# Reshaping a minibinder against a DUF4440 protein

The target is a DUF4440 domain-containing protein from Pseudomonadota.

Target sequence: MGQSAPGRFRHHRSQQRRGLMTRERREQEIRALIDDWTDAICNGDIKRVLENRTDDIVLYDVPEPLQSTGIKAYEATWSLFFDHNPAGPNRFCFRDIQIVAGEDVAYAFGRLVIGGGDAHCRLTLGLRRVNGEWKVTHEHHSMPIKLG

Starting minibinder sequence: GLEDLSLEELRRRLSFIIYMEMIALSQVRSLAREYAERSGGLSEEEAERILRERVEEVFERRKKKVEKVIEEKQ

Predicted starting complex, target first:
């Protein structure tokens, strides 16, 4: 039972267990951040929408301008959003989310449902760990168009 | 109101309305299917035309309001 085979198995299992729990924890934290953010949007809670964004966030959105730099410009896009997309259940859903999380840098991406219905948009988030907490520092919305 | 916004803010608002229109138009076919089923008399093709026309009318009105203010400031 305590032969050299357990040693090799033990080392592999120990690395796998530590790696899995650490990575799983990082992914769980990011998924919780995303769930809180989309819940905030569905409830029209702009204060909560901003909570996990950095002051120097850069947003690439579909409409003009080319980019929005800083938390104030970011907030202004959400004010415009709510003017045209009333808050409510399922009014903003981030689906099929994939998370790639390192120790202090991560990204998440998936498909986005705006205003109900099907997912016609995409979302990518860039995150950094700041003072032990995950924060979104880049946000990129896109939507395909028909060419020609 | 709109008269209090700068030209830059008005252009941002117009661009955002166009984006919302793009999203609404992308939903038309799936909504048309549901509408035709509830109506009991409309084909999906006819329902799609009705919904598309309604979306276009609503968003044209919204765009025109902003465009008029932009024109007045120039």

Nothing here comes from a bench experiment: every structure and every effect on binding is a computer prediction.

## The middle of the binder's first helix

What does Y19I do to the binder, whose Y19 rests against target residues V62, P63 and M143?

The mutant ranks far lower than the starting design, which stays the parent sequence. No reliable complex is predicted. Isoleucine is hydrophobic, but it probably lacks the reach and flat face with which tyrosine covers this nonpolar patch.

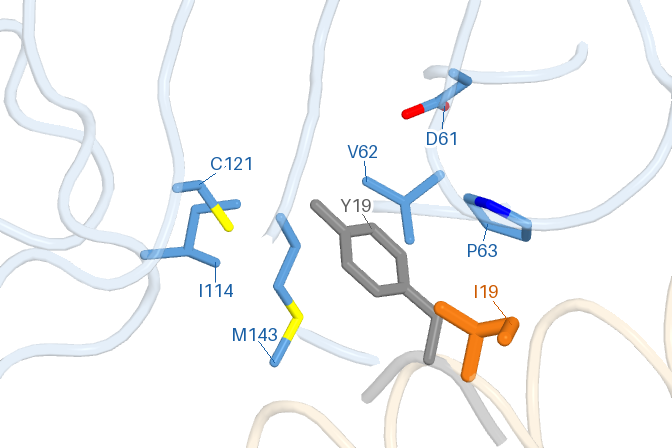
Y19I is shown with the old side chain in gray, the new one in orange and target residues, including V62, P63 and M143, in blue. Each close-up shows one of several predicted models, with close polar atoms joined by dashes; the text counts only contacts that most of the models share.

Binder F16 lies against the target's P63, L80 and F81. How does F16K fare?

It is expected to hurt badly, and the mutant cannot be placed on the target with confidence. Burying a charge among nonpolar side chains is likely to be costly, on top of losing the ring.

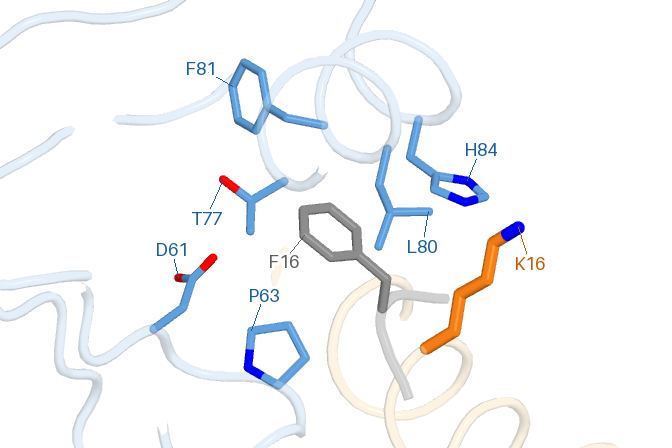
F16K is shown among target residues including P63, L80 and F81.

What happens with M20S, given that binder M20 leans on target H84?

The modelled interaction gets weaker, with no dependable pose to inspect. Serine may be too short to cover the histidine ring as methionine does.

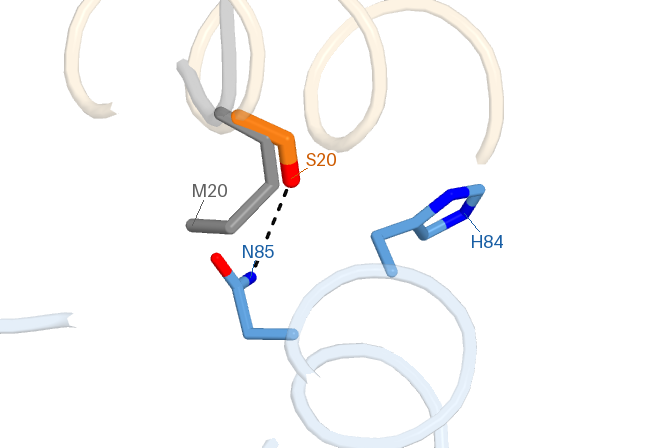
M20S is shown beside target H84 and N85.

## Polar contacts and their nonpolar neighbours

Binder R13 touches target L80 and forms a salt bridge with target D83. What is the effect of R13N?

This mutant ranks higher and becomes the parent sequence. N13 hydrogen-bonds to target H84, and farther along the helix binder Q27 gains packing against target D118 while binder S30 gains a hydrogen bond to it. An exposed salt bridge is often worth little, and replacing the arginine may let the helix settle more favorably.

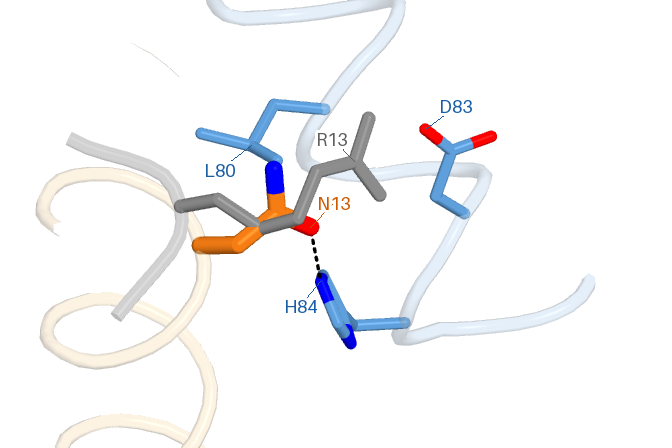
R13N is shown with target L80, D83 and H84.

Binder Q27 hydrogen-bonds to the backbone of target G116 and D118 and nestles against G117, D118 and H120. Where does Q27Y rank?

It falls far below the parent sequence and yields no trustworthy complex. A rigid, bulky ring probably cannot fit this loop or reproduce the amide's hydrogen bonds.

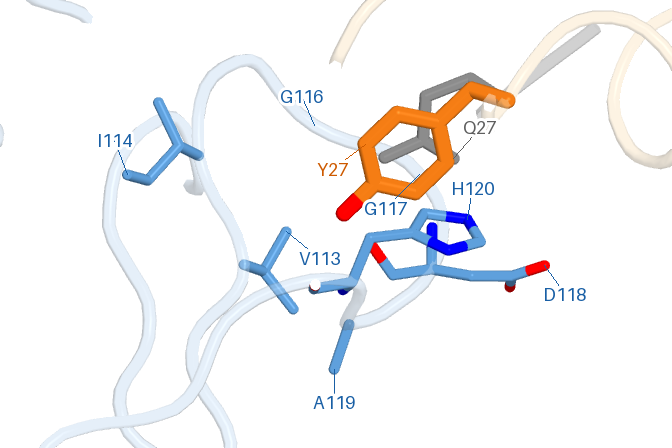
Q27Y is overlaid on the earlier design's pose, near target G116, G117, D118 and H120.

What about F16G/Q27T, which alters that same glutamine along with the binder ring that now touches target P63, L80, F81 and H84?

The pair underperforms severely in silico, and its placement is uncertain. Glycine removes the ring and tends to destabilize helices, while threonine may not reach the loop backbone. Either mutation, or both, could be responsible.

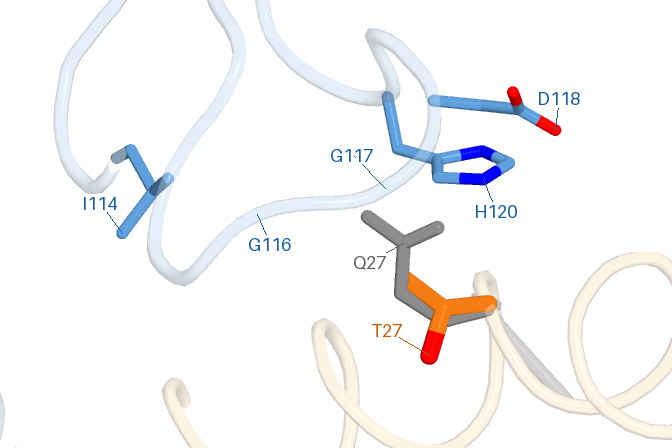
Q27T is overlaid on the earlier design's pose, near target G116, D118 and H120.

Binder I17 touches target H84, and binder Y19 now meets target V62, P63, C121 and M143. How does I17N/Y19H compare?

It ranks lower. N17 still touches H84, but H19 keeps only V62 and P63. Hydrogen bonds from binder S15 to the target's E64 backbone and from binder S30 to target D118 also disappear. The smaller, more polar ring may cover the patch less well, though I17N could contribute too.

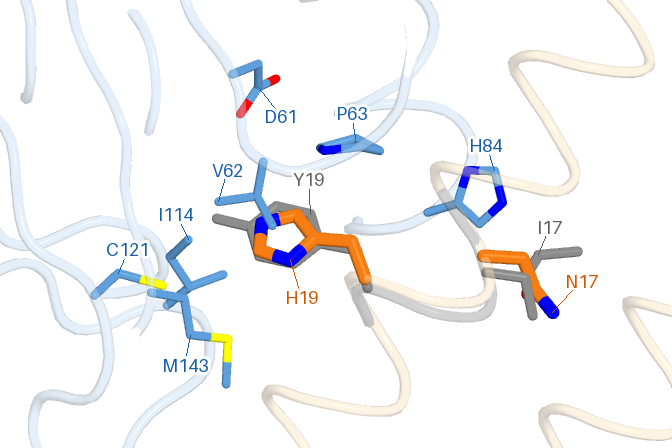
I17N/Y19H is shown with target residues including V62, P63, H84, C121 and M143.

Binder N13 hydrogen-bonds to target H84, while binder S15 sits against target P63 and E64 and bonds to the E64 backbone. What follows from N13R/S15D?

The modelled interaction gets much weaker, and no convincing pose emerges. Restoring arginine undoes an earlier gain, and aspartate would put a negative charge beside the target's E64, a plausible further penalty.

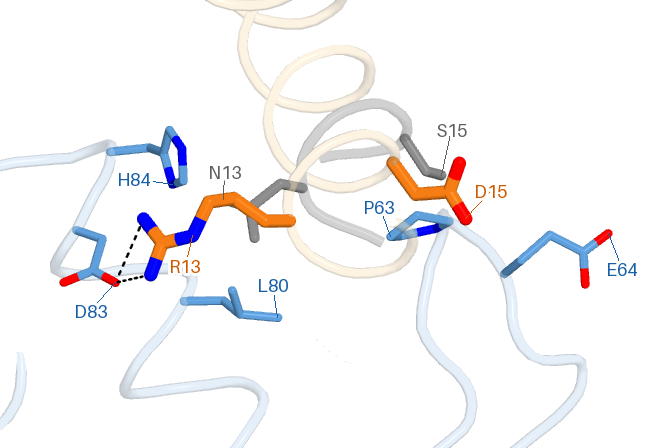
N13R/S15D is shown with target P63, E64, L80, D83 and H84.

## Around the target's H120 and H84

Binder S26 rests on target H120 and hydrogen-bonds to it through the backbone. What does S26A change?

The mutation is expected to help, and it joins R13N in the parent sequence. A26 keeps both interactions, since neither needs the hydroxyl, while binder Q27 loses its packing against target D118. The contacts do not explain the gain, but alanine's strong preference for helices might.

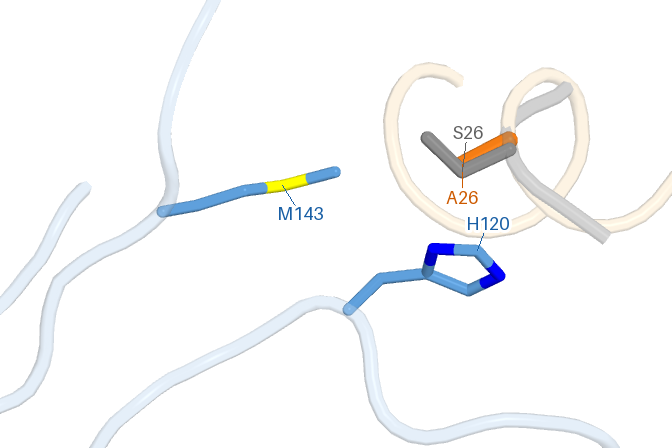
S26A is shown beside target H120 and M143.

With binder M20 against target H84 and binder A26 against target H120, how does M20D/A26S perform?

It ranks far lower. D20 hydrogen-bonds to target N85, S26 only grazes target H120 and M143, and binder I23 trades its contact with target C121 for one with H120. Reversing S26A probably accounts for some of the drop, and a short, charged side chain at position 20 seems a poor substitute for nonpolar bulk, even with a new hydrogen bond.

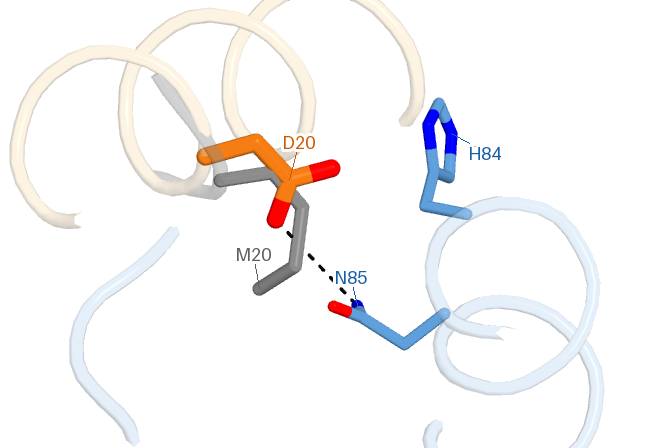
M20D is shown beside target H84 and N85.

Binder Q27 still bonds to the backbone of target G116 and D118 and touches G117 and H120. What comes of Q27L?

This mutation is expected to hurt greatly, and the prediction settles on no clear complex. Leucine is close to glutamine in size but its side chain cannot hydrogen-bond, which suggests that this loop needs a polar partner.

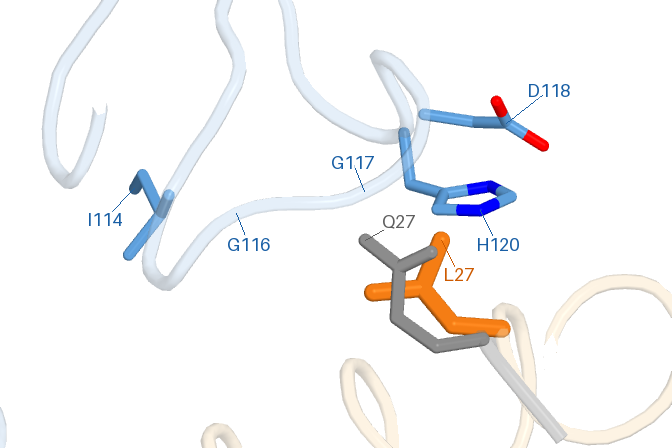
Q27L is overlaid on the earlier design's pose, near target G116, G117, D118 and H120.

How does the binder respond to F16N, at the ring that contacts target P63, L80, F81 and H84?

The mutant underperforms in silico. N16 retains P63, L80 and H84 but loses F81. Elsewhere, binder M20 picks up target N85, and binder R62 hydrogen-bonds to target H84. These additions apparently do not make up for the lost aromatic packing.

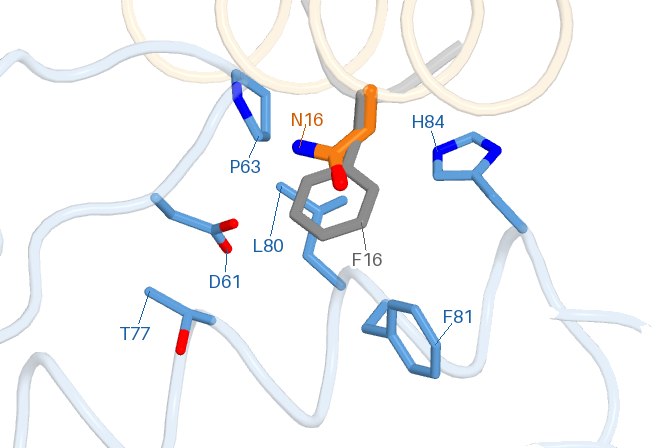
F16N is shown among target residues including P63, L80, F81 and H84.

## From the target's P65 loop to its D118 loop

Binder R12 lies along target P65 and L80 and hydrogen-bonds to T77, and binder S15 sits against target P63 and E64. What does R12L/S15R do?

The modelled interaction becomes far weaker, leaving no reliable structure to read. Leucine cannot keep the bond to T77, and arginine may crowd the spot that serine occupies. The two effects cannot be separated here.

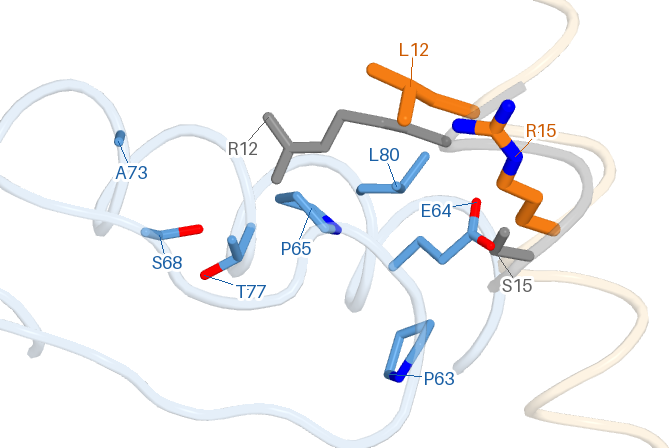
R12L/S15R is shown with target residues including P63, E64, P65, T77 and L80.

Binder M20 touches target H84, and binder Q27 bonds to the backbone of target G116 and D118. Where does M20F/Q27N land?

It outperforms the parent sequence in silico, and both mutations are carried forward. F20 reaches target F81, H84, N85 and I114. N27 keeps the bond to the D118 backbone, gives up the one to G116 and forms one with target H120. The ring plausibly fills more of the surface while the shorter amide still satisfies the loop, but neither mutation is tested alone.

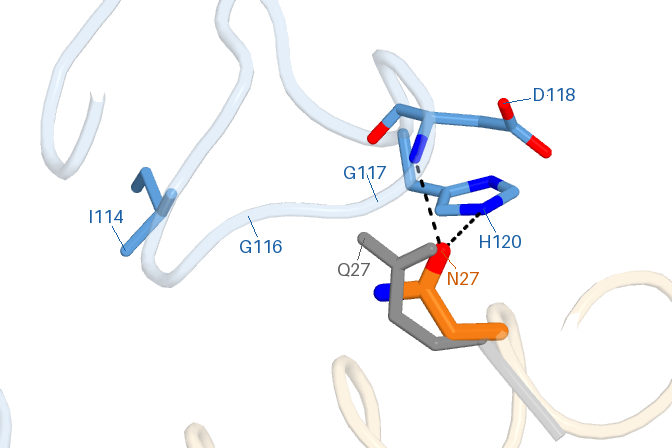
Q27N is shown with target residues including G116, D118 and H120.

Binder I17 contacts target H84. What is the result of I17V?

The ranking is essentially unchanged, and the parent sequence keeps isoleucine. V17 only brushes H84, so this contact probably contributes little.

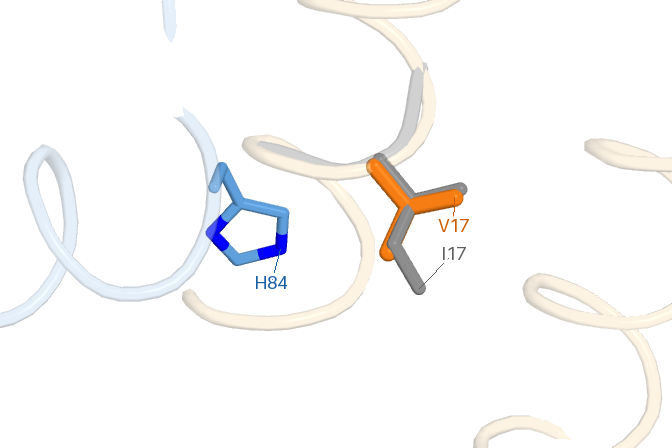
I17V is shown beside target H84.

Binder S15 touches target P63 and E64 and bonds to the E64 backbone, next to binder F16 on target P63, L80, F81 and H84. How does S15T/F16Y fare?

The pair is expected to hurt. Y16 keeps the ring's contacts and adds a hydrogen bond to target D61, but T15 loses the backbone bond and hardly meets P63 or E64. Binder R12 also loses its bond to target T77, and binder Y19 its contact with target C121. The added bulk at either position may nudge the helix out of place.

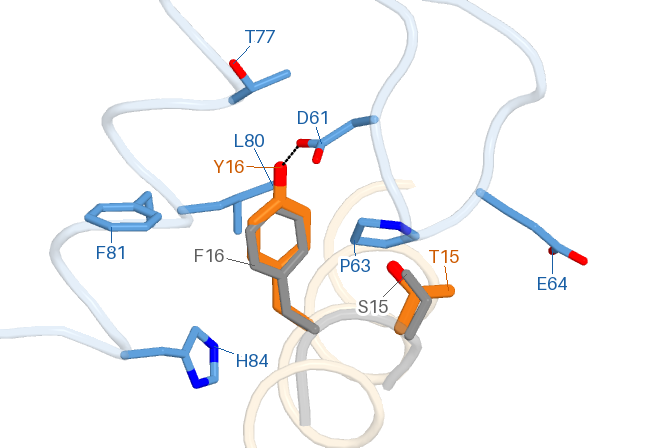
S15T/F16Y is shown with target residues including D61, P63, E64, L80 and F81.

In the current parent sequence, binder N13 makes only glancing contact with target L80 and H84. What happens with N13K?

The modelled interaction stays about the same, so N13 remains. K13 just skims target D83. Since lysine is tolerated, the earlier gain from R13N is unlikely to reflect the removal of positive charge alone.

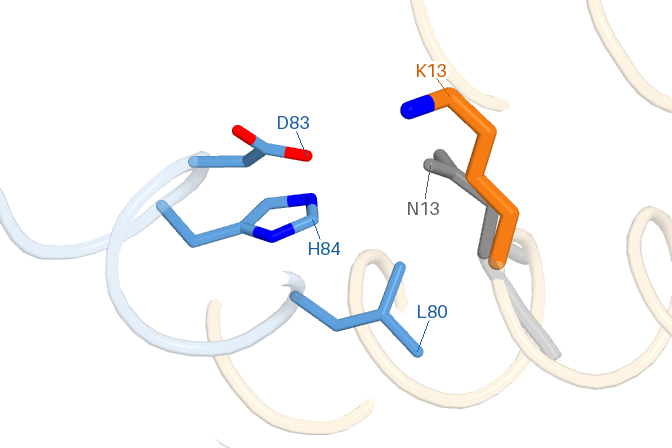
N13K is shown with target L80, D83 and H84.

## The patch around the target's M143

Binder M22 rests on target M143. How does M22F compare?

It ranks about level with the parent sequence and is not carried forward. F22 contacts the same methionine, which suggests that either nonpolar side chain can do the job.

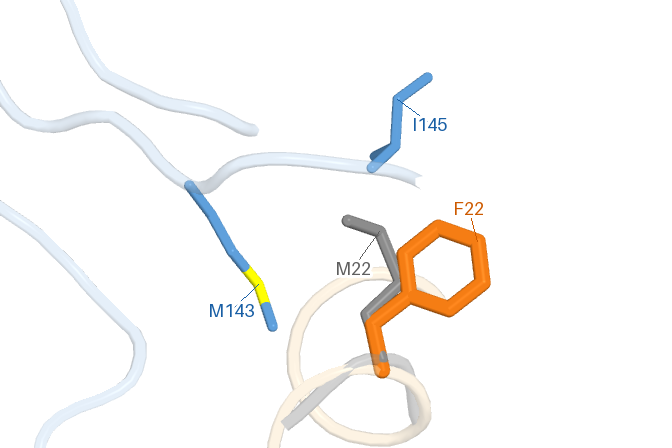
M22F is shown beside target M143 and I145.

Binder Y19 covers target V62, P63, C121 and M143, and binder I23 meets target I114, C121 and M143. What does Y19R/I23F bring?

The mutant underperforms by a wide margin in silico, with no credible pose. Arginine would bring charge into a nonpolar patch, and phenylalanine may be too large for the space that isoleucine fills. Either could explain the result.

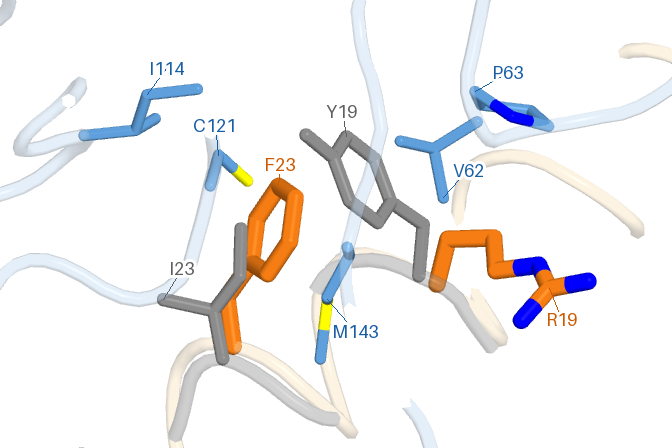
Y19R/I23F is shown with target V62, P63, I114, C121 and M143.

## The whole interface

The best design carries R13N/M20F/S26A/Q27N. It ranks far higher than the starting design, and its interface is predicted with confidence.

Final sequence: GLEDLSLEELRRNLSFIIYFEMIALANVRSLAREYAERSGGLSEEEAERILRERVEEVFERRKKKVEKVIEEKQ

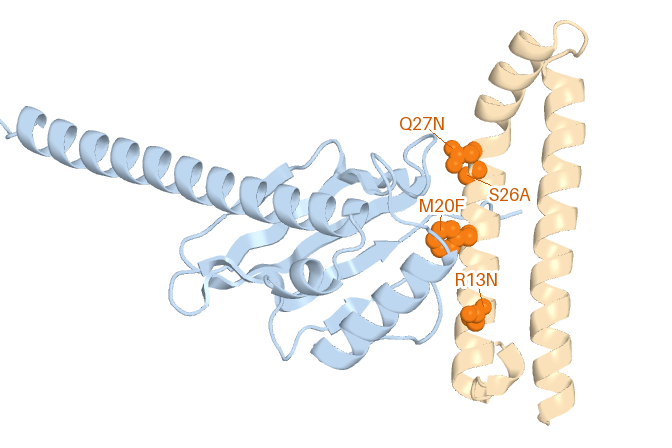
The final complex is shown with the target in pale blue, the binder in pale orange and the side chains that differ from the start as orange spheres.

The predictions favor a binder helix with a nonpolar center and polar contacts at both ends. In the center, binder F16 covers target P63, L80, F81 and H84, and binder Y19 covers target V62, P63, C121 and M143. Every mutant that alters either ring ranks lower. Position 20 appears to suit a large nonpolar side chain, and binder I23 extends the packing over target I114, C121 and M143.

At one end, the favored designs keep binder R12 near target T77 and a small serine at position 15 against the target's E64 backbone, although the evidence for both comes from paired mutations. At the other, they have alanine at position 26 against target H120 and an amide at position 27 that can hydrogen-bond to the target's D118 loop. Binder positions 13, 17 and 22 allow some variation, though asparagine is preferred to arginine at 13.

The predictions argue against charged or smaller side chains at binder positions 16, 19 and 20, added bulk or charge at 15, and aromatic or purely nonpolar side chains at 27. They also give little reason to trade established packing for a new hydrogen bond in the nonpolar center.